A histidine on a helix near the C-terminus marked the binding site on the target, an antifreeze protein from Helotiales. The starting design was a minibinder of 75 residues in three helices. Every structure was computed and every binding outcome inferred from those models; nothing was measured.

Target sequence: MLFLFAVLSFATFTSAQITLGTAASFGVLSLSSVTNTGPTVINGDLGTGGSSITGFPPGTYKGTEATSSEATTPLNDAQTAYNELAGLKGATELTGNLGGMTLAPGTYSYGSSAAVTGTLTLAGTGSASDAWYFQIGSSLITASGSSVVLTGGGLACNVFWQVGSSATLGTGSLFQGNILATASVTLNTQAVSNGGVFALGATVTLDSNIVNLDFIGSDNDFNLVRILLDHYHVVKSYN

Starting binder sequence: MTEEEKKELEELAKKLVELGLEAAKKNLTIEQKEEAERAAYYVQFISLGYKNDAEIVRKAHEEAIKKIEEVIAKA

Here is the predicted structure of the unmutated complex.
Amino acid sequence: MLFLFAVLSFATFTSAQITLGTAASFGVLSLSSVTNTGPTVINGDLGTGGSSITGFPPGTYKGTEATSSEATTPLNDAQTAYNELAGLKGATELTGNLGGMTLAPGTYSYGSSAAVTGTLTLAGTGSASDAWYFQIGSSLITASGSSVVLTGGGLACNVFWQVGSSATLGTGSLFQGNILATASVTLNTQAVSNGGVFALGATVTLDSNIVNLDFIGSDNDFNLVRILLDHYHVVKSYN
Amino acid sequence: MTEEEKKELEELAKKLVELGLEAAKKNLTIEQKEEAERAAYYVQFISLGYKNDAEIVRKAHEEAIKKIEEVIAKA
């Protein structure tokens, strides 16, 4: 009868259509190298397909480090996510400075290089399925002091930036979402990224940054009770 | 956030823990386990990130409760 349609309606609570797989635990992952200056903090895994990660210390990371063959699977998963993002249909075409815009969940395209000057607002609807997908034809550049902000219950783990070449986050800027770039990703001094940074063809360069993750993943264990107990303590601590 | 709003959210969070204990007794598939854990992480992240907006936090709790109840019912 219509059971199939009911199952499709149920999918609104599933994660975004794009999954990072084993890459989801990485704050920073590159094909070739990671270079850091200053006291960068990565709240996730750190990896590269090459052999060179420099600047840790003074940088720190909370997860594991993966180099060379250890990074192959997560790099392949990130590349798969990149390819799926590139294949999404029905994008709303954007032009001009993304700063000053307020965008509902959806798929957006930018034919060339996109810039954020000022504040880009990603306004959620309060649904767990809210997601933002950006298809950027060339480079993504955020200006010094710029912000990408989430409102209305949006989560950074449901924001994806597919970047056709390189991404650069400006000094002191705030960014939301996973960056999947074909070339390099540079976080300038004191930029903050809420989301993973994936340089699928080259390097990640860091300078006194904070990289945070909101990720949904699994580890073959069933952690539901632990997660809900931790959450209960968060709510009890309000005020 | 008002004391009444905080108390309501605590009751919803307690209900989530009770549902988690019930789900732990089920023989769930890998996909069902992941689905339930995603709902739990979702409400945790919203509760941390939007703690000054009781309506957003309440809505996230209600969505997580519904999802986990549905996982339990289909197990």
């Amino acid at each position: 009868m219509l059971f199939l349609f009911a199952v499709l309606s149920f999918a609104t609570f599933t994660s975004a259509q794009i999954t990072l797989g084993t890459a989801a635990s990485f704050g920073v992952l590159s094909l070739s190298s990671v270079t850091n200056t200053g006291p960068t903090v990565i709240n996730g895994d750190l990896g590269t397909g090459g052999s060179s990660i420099t600047g840790f210390p003074p940088g720190t990371y909370k997860g594991t480090e993966a180099t060379s063959s250890e990074a192959t699977t997560p790099l392949n998963d990130a590349q798969t996510a990149y390819n799926e993002l590139a294949g999404l249909k029905g994008a709303t075409e954007l032009t001009g400075n993304l700063g000053g815009m307020t965008l509902a969940p959806g798929t957006y395209s930018y034919g060339s290089s996109a810039a954020v000057t000022g504040t880009l607002t990603l306004a959620g609807t309060g649904s767990a399925s809210d997601a933002w997908y950006f298809q950027i034809g060339s480079s993504l550049i955020t200006a010094s002091g710029s912000s990408v902000v989430l409102t209305g219950g949006g989560l950074a783990c449901n924001v994806f930036w597919q970047v056709g070449s390189s991404a650069t986050l400006g000094t002191g800027s705030l960014f939301q979402g996973n960056i999947l770039a074909t070339a390099s990703v540079t976080l300038n001094t004191q930029a903050v990224s809420n989301g993973g940074v994936f340089a699928l063809g080259a390097t990640v360069t860091l300078d006194s940054n904070i990289v945070n993750l909101d990720f949904i993943g699994s580890d073959n264990d069933f952690n539901l009770v632990r997660i809900l107990l931790d959450h209960y303590h968060v709510v009890k601590s309000y005020n | 956030m008002t004391e009444e709003e905080k108390k309501e959210l605590e009751e919803l969070a307690k209900k989530l823990v009770e549902l988690g204990l019930e789900a732990a007794k089920k023989n769930l598939t890998i996909e069902q386990k992941e689905e339930a854990e995603r709902a739990a992480y979702y409400v945790q992240f919203i509760s941390l990130g939007y703690k000054n907006d009781a309506e957003i936090v309440r809505k996230a709790h209600e969505e997580a409760i519904k999802k986990i109840e549905e996982v339990i019912a289909k197990a």

Each step made one or more replacements in the template, the best binder so far.

## Step 1: V17I, L21K, E34V and K51P

Together, V17I and L21K in helix 1, E34V in helix 2 and K51P in a loop gave a far better predicted binder. I17 kept the valine's contacts with target L228 and L229 and added Y232. V34 grazed target S147, V149 and L174, where glutamate had lacked a stable partner, while K21 and P51 stayed against target V225 and Y238, respectively.

The binder also shifted. Its R38 moved from target I216 to the loops around G145 and G172, and its F45 to a patch around target V192 and I210. No single replacement could be credited, and all four entered the template.

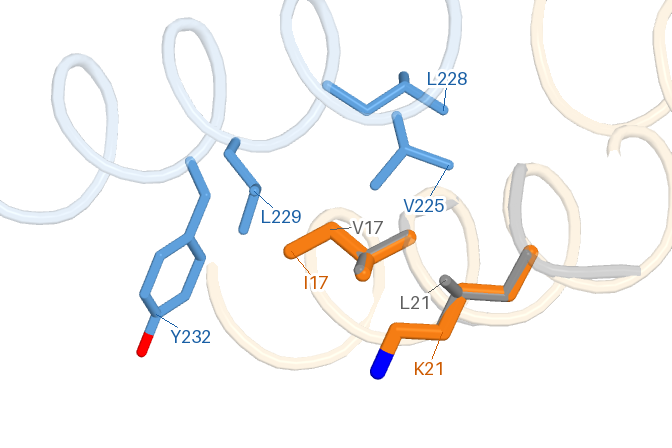
V17I and L21K near target V225, L228, L229 and Y232, with the old binder overlaid on the new pose (old side chains gray, new orange, target blue). Each close-up shows one of several predicted models, with close polar atoms joined by dashes; the discussion ignores those that don't recur across predictions.

## Step 2: A36M, E37K, V43Y and F45N

Predicted affinity was far lower with A36M, E37K, V43Y and F45N, all in helix 2. Binder A36, E37 and V43 had lined the target between F222 and H231, and F45 had covered target Q190, V192, N209 and I210. The variant could not be placed reliably, so added bulk, charge reversal and loss of the F45 ring all remained possible causes.

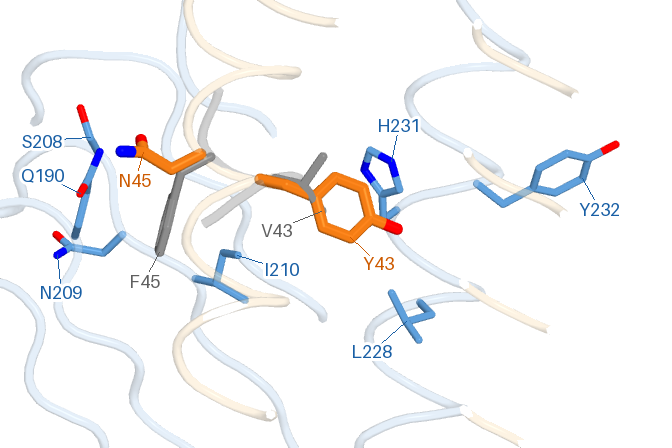
F45N and V43Y overlaid on the template's pose, near target Q190, I210 and H231.

## Step 3: R38E

R38E, in helix 2, made a much poorer predicted binder. Arginine had hydrogen-bonded to target S147 and the backbone of G145, S146 and G172, while resting against L174. Glutamate only brushed L174. Being shorter and unable to donate hydrogen bonds to backbone carbonyls, it probably could not engage these loops.

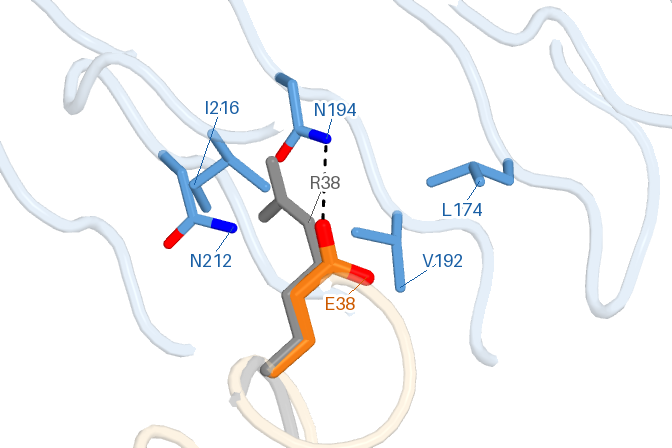
R38E near target L174, V192 and N212, with the old binder overlaid on the new pose.

## Step 4: V43S

With V43S in helix 2, predicted affinity fell sharply. Valine had packed against target H231. Serine kept that contact and added a hydrogen bond to the histidine, as did binder S47, while binder K6 stopped packing against target Y238. The contacts did not clearly explain the drop, though nonpolar cover may have suited the ring better than extra hydrogen bonds.

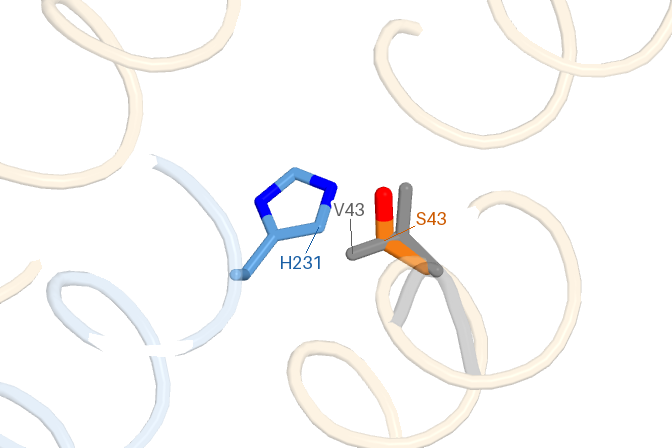
V43S beside target H231.

## Step 5: F45T

The helix 2 replacement F45T produced a far poorer predicted binder. Phenylalanine had spanned target Q190, V192, N209 and I210, whereas threonine met only target P39. Binder Y42 picked up target Q190, but apparently could not make up for the broad surface of the lost ring.

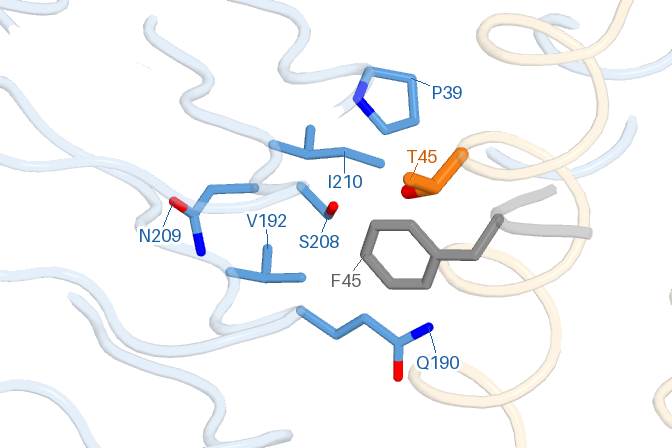
F45T among target P39, Q190, V192, N209 and I210.

## Step 6: F45A

F45A left predicted affinity much lower. Alanine made no lasting contact with the patch that phenylalanine had covered, and binder R38 lost its hold on target G145. Since a polar and a nonpolar small residue fared alike, the missing ring was a likelier cause than polarity.

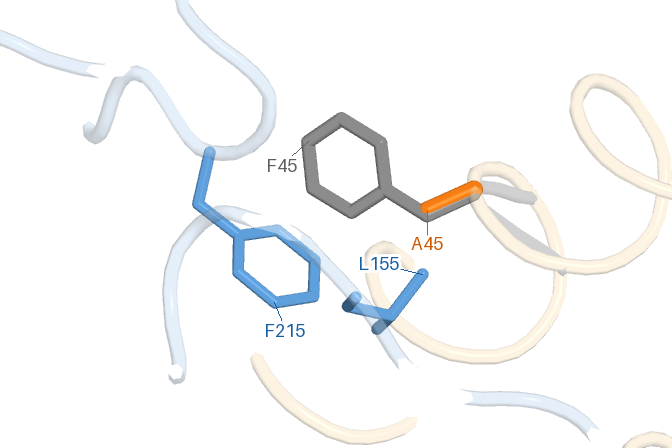
F45A near target L155 and F215, with the old binder overlaid on the new pose.

## Step 7: R38T

The R38T variant was a far poorer predicted binder. Threonine kept none of arginine's hydrogen bonds or packing, and binder Y41 came away from target L174 and V192. A neutral residue thus failed as glutamate had, suggesting that the loss of arginine's reach and donor groups mattered more than the arrival of a negative charge.

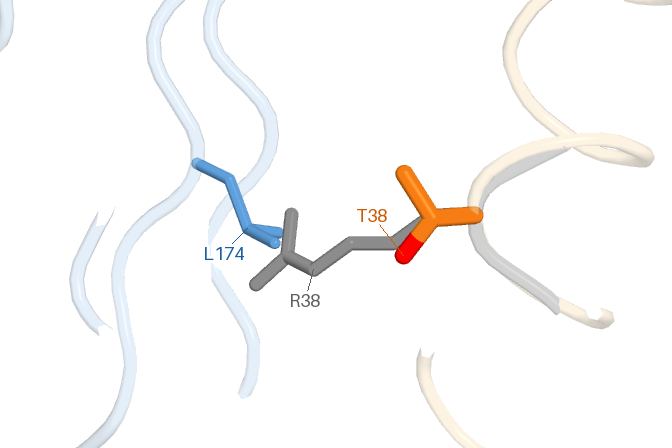
R38T near target L174, with the old binder overlaid on the new pose.

## Step 8: Q44I

Predicted affinity was lower after Q44I in helix 2. Isoleucine retained glutamine's contacts with target I210 and H231 and added I227, so lost packing was not the explanation. A flexible amide may have been better suited to a position bordering target D230 and H231.

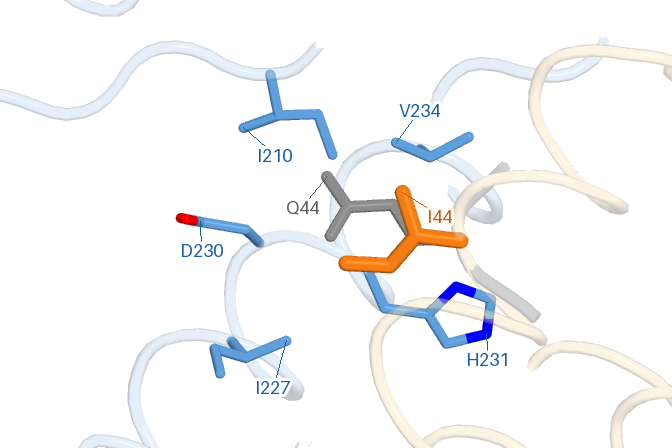
Q44I among target I210, I227, D230, H231 and V234.

## Step 9: Y41I

Y41I, in binder helix 2, lowered predicted affinity greatly. Tyrosine had bridged L174, V192 and I210 on the target's strands and I227 on its helix. Isoleucine held only I210 and I227, and binder F45 also lost target V192. The smaller, branched side chain seemed unable to span this hydrophobic surface.

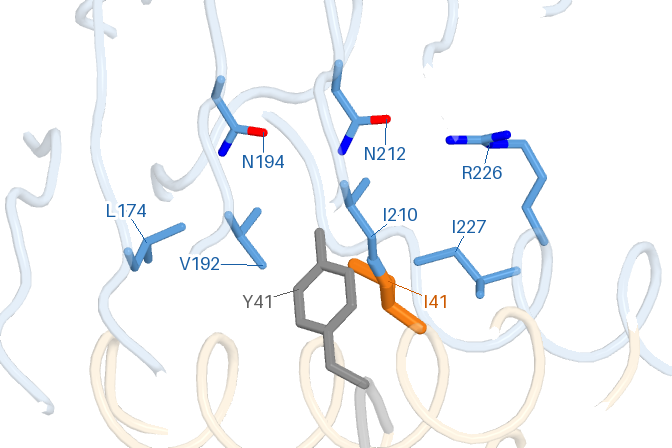
Y41I among target L174, V192, I210, N212 and I227.

## Step 10: I30P, V34Q, L48V and V57Q

A much poorer predicted binder resulted from I30P, V34Q and L48V in helix 2 with V57Q in helix 3. P30 lost isoleucine's contact with target T151, and Q34 lost valine's light touch on the strands. In a shifted pose, V48 traded target P39 and V41 for V192, N194 and a backbone hydrogen bond to Q176. Q57 bonded to target N239, where valine had grazed Y238. Lost nonpolar packing may have outweighed the new bonds, but no replacement was tested alone.

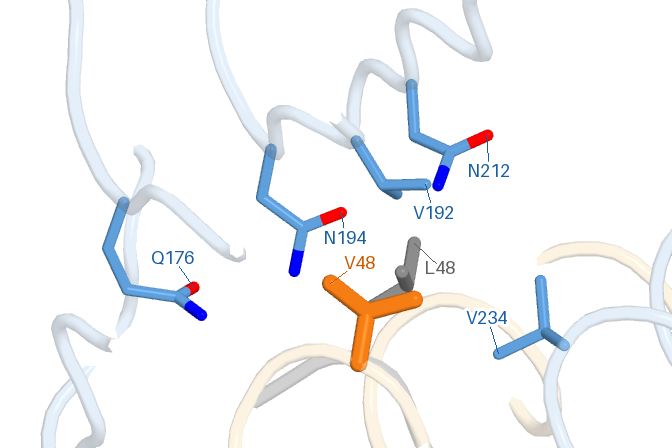
L48V near target Q176, V192, N194 and V234, with the old binder overlaid on the new pose.

## Step 11: K33R

K33R, in helix 2, gave a better predicted binder. Lysine had lain against target F222, whereas arginine lay against N220. Binder A24 gained target D221, and binder L28, A36 and E37 all left F222. The broader guanidinium group may have suited the polar start of the target helix, although it formed no modelled hydrogen bond or salt bridge there. K33R was carried forward in the template.

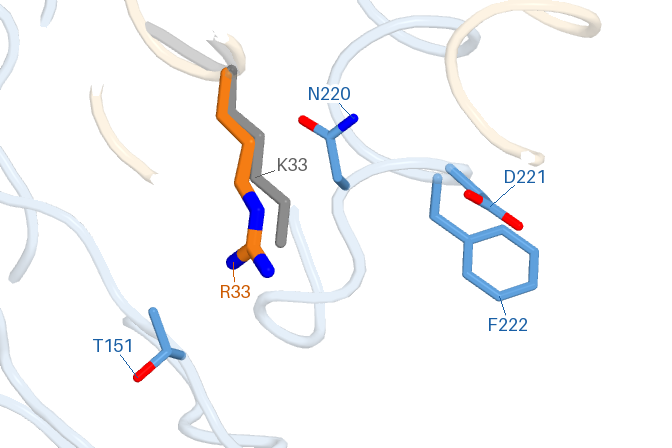
K33R near target T151, N220, D221 and F222.

## Step 12: V34Y

Predicted affinity dropped steeply with V34Y in helix 2. Valine had sat against target S147, but tyrosine met F215 instead. Binder I30 lost target T121, and binder R38 lost its hydrogen bond and packing with G145. The ring was probably too bulky for valine's place and unsettled its neighbours.

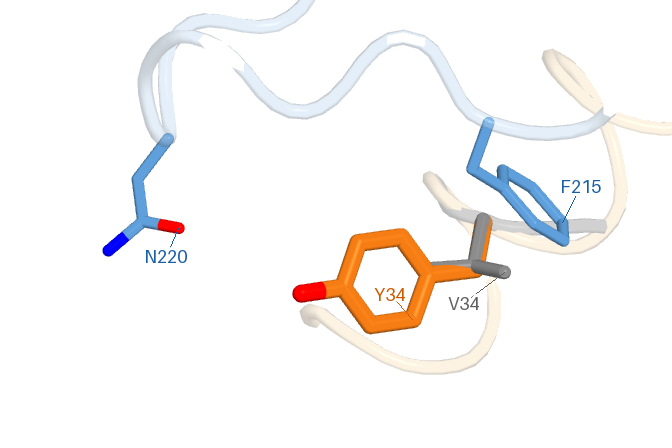
V34Y near target F215 and N220, with the old binder overlaid on the new pose.

## Step 13: K14E, I17L, R33E and E37L

Combining K14E and I17L in helix 1 with R33E and E37L in helix 2 yielded a poorer predicted binder. E14 stayed against target Y232, but L17 lost it. E33 added a hydrogen bond to target N220, and L37 exchanged I227 for N220, N223 and L224. Reduced packing on Y232 or a new negative charge near target D221 could have contributed, but the effects were not separable.

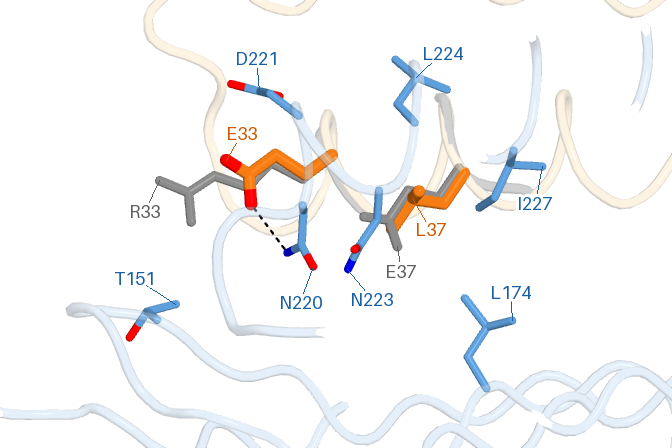
E37L and R33E near target N220, D221, N223, L224 and I227.

## Step 14: M1N

M1N left predicted affinity about the same. Methionine, at the binder's N-terminus, had rested on target Y238, while asparagine only skimmed Y238 and N239. This contact apparently contributed little, and the template kept M1.

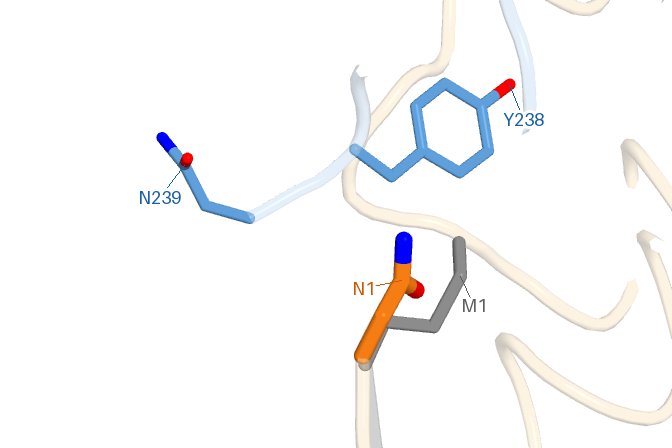
M1N beside target Y238 and N239.

## Step 15: E10A, I30R, R33I and A40V

With E10A in helix 1 and I30R, R33I and A40V in helix 2, the design was a far poorer predicted binder. In the template, E10 had touched target K236, I30 had covered T121, V149 and T151, R33 had met N220, and A40 had fitted against I227 and L228. No dependable binding arrangement emerged. A charge at position 30 or crowding at position 40 were plausible but unconfirmed causes.

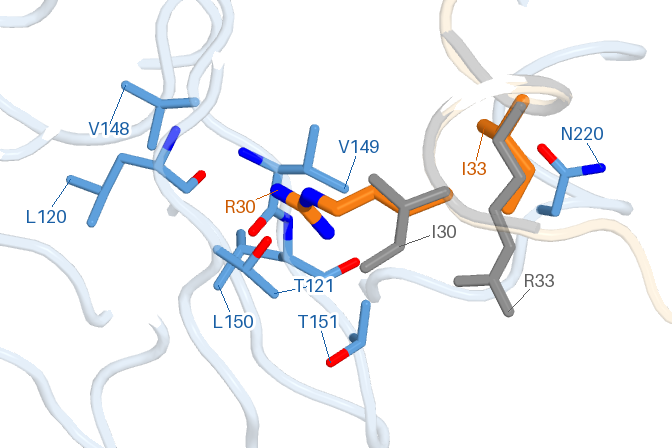
I30R and R33I overlaid on the template's pose, near target T121, V149, T151 and N220.

## The best design and the target's preferences

The step 11 design was the best overall and a far better predicted binder than the start. It carried V17I, L21K, K33R, E34V and K51P, and its interface was modelled with confidence.

Final binder sequence: MTEEEKKELEELAKKLIELGKEAAKKNLTIEQRVEAERAAYYVQFISLGYPNDAEIVRKAHEEAIKKIEEVIAKA

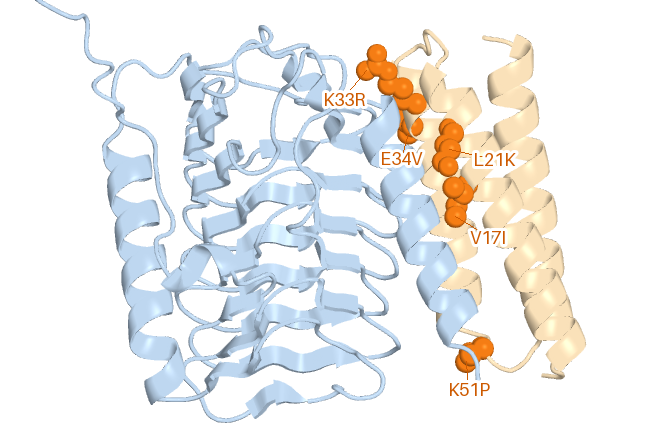
The final complex, with the target pale blue, the binder pale orange and side chains that differ from the start as orange spheres.

The predictions favored an interface carried by binder helix 2. It needed arginine at 38 to hydrogen-bond to the target's G145, S146 and G172 backbone, tyrosine at 41 to bridge the strands and helix, and phenylalanine at 45 to cover the patch around V192 and I210. Single replacements also favored valine over serine at 43, against target H231, along with glutamine over isoleucine at 44, valine over tyrosine at 34, and arginine over lysine at 33. Binder I17, I30, A40 and L48 supplied nonpolar packing, though they were varied only in groups, and position 1 tolerated asparagine.

The predictions disfavored shortening the side chains at 38, 41 or 45, adding a bulky ring at 34, and giving up nonpolar surface for new hydrogen bonds.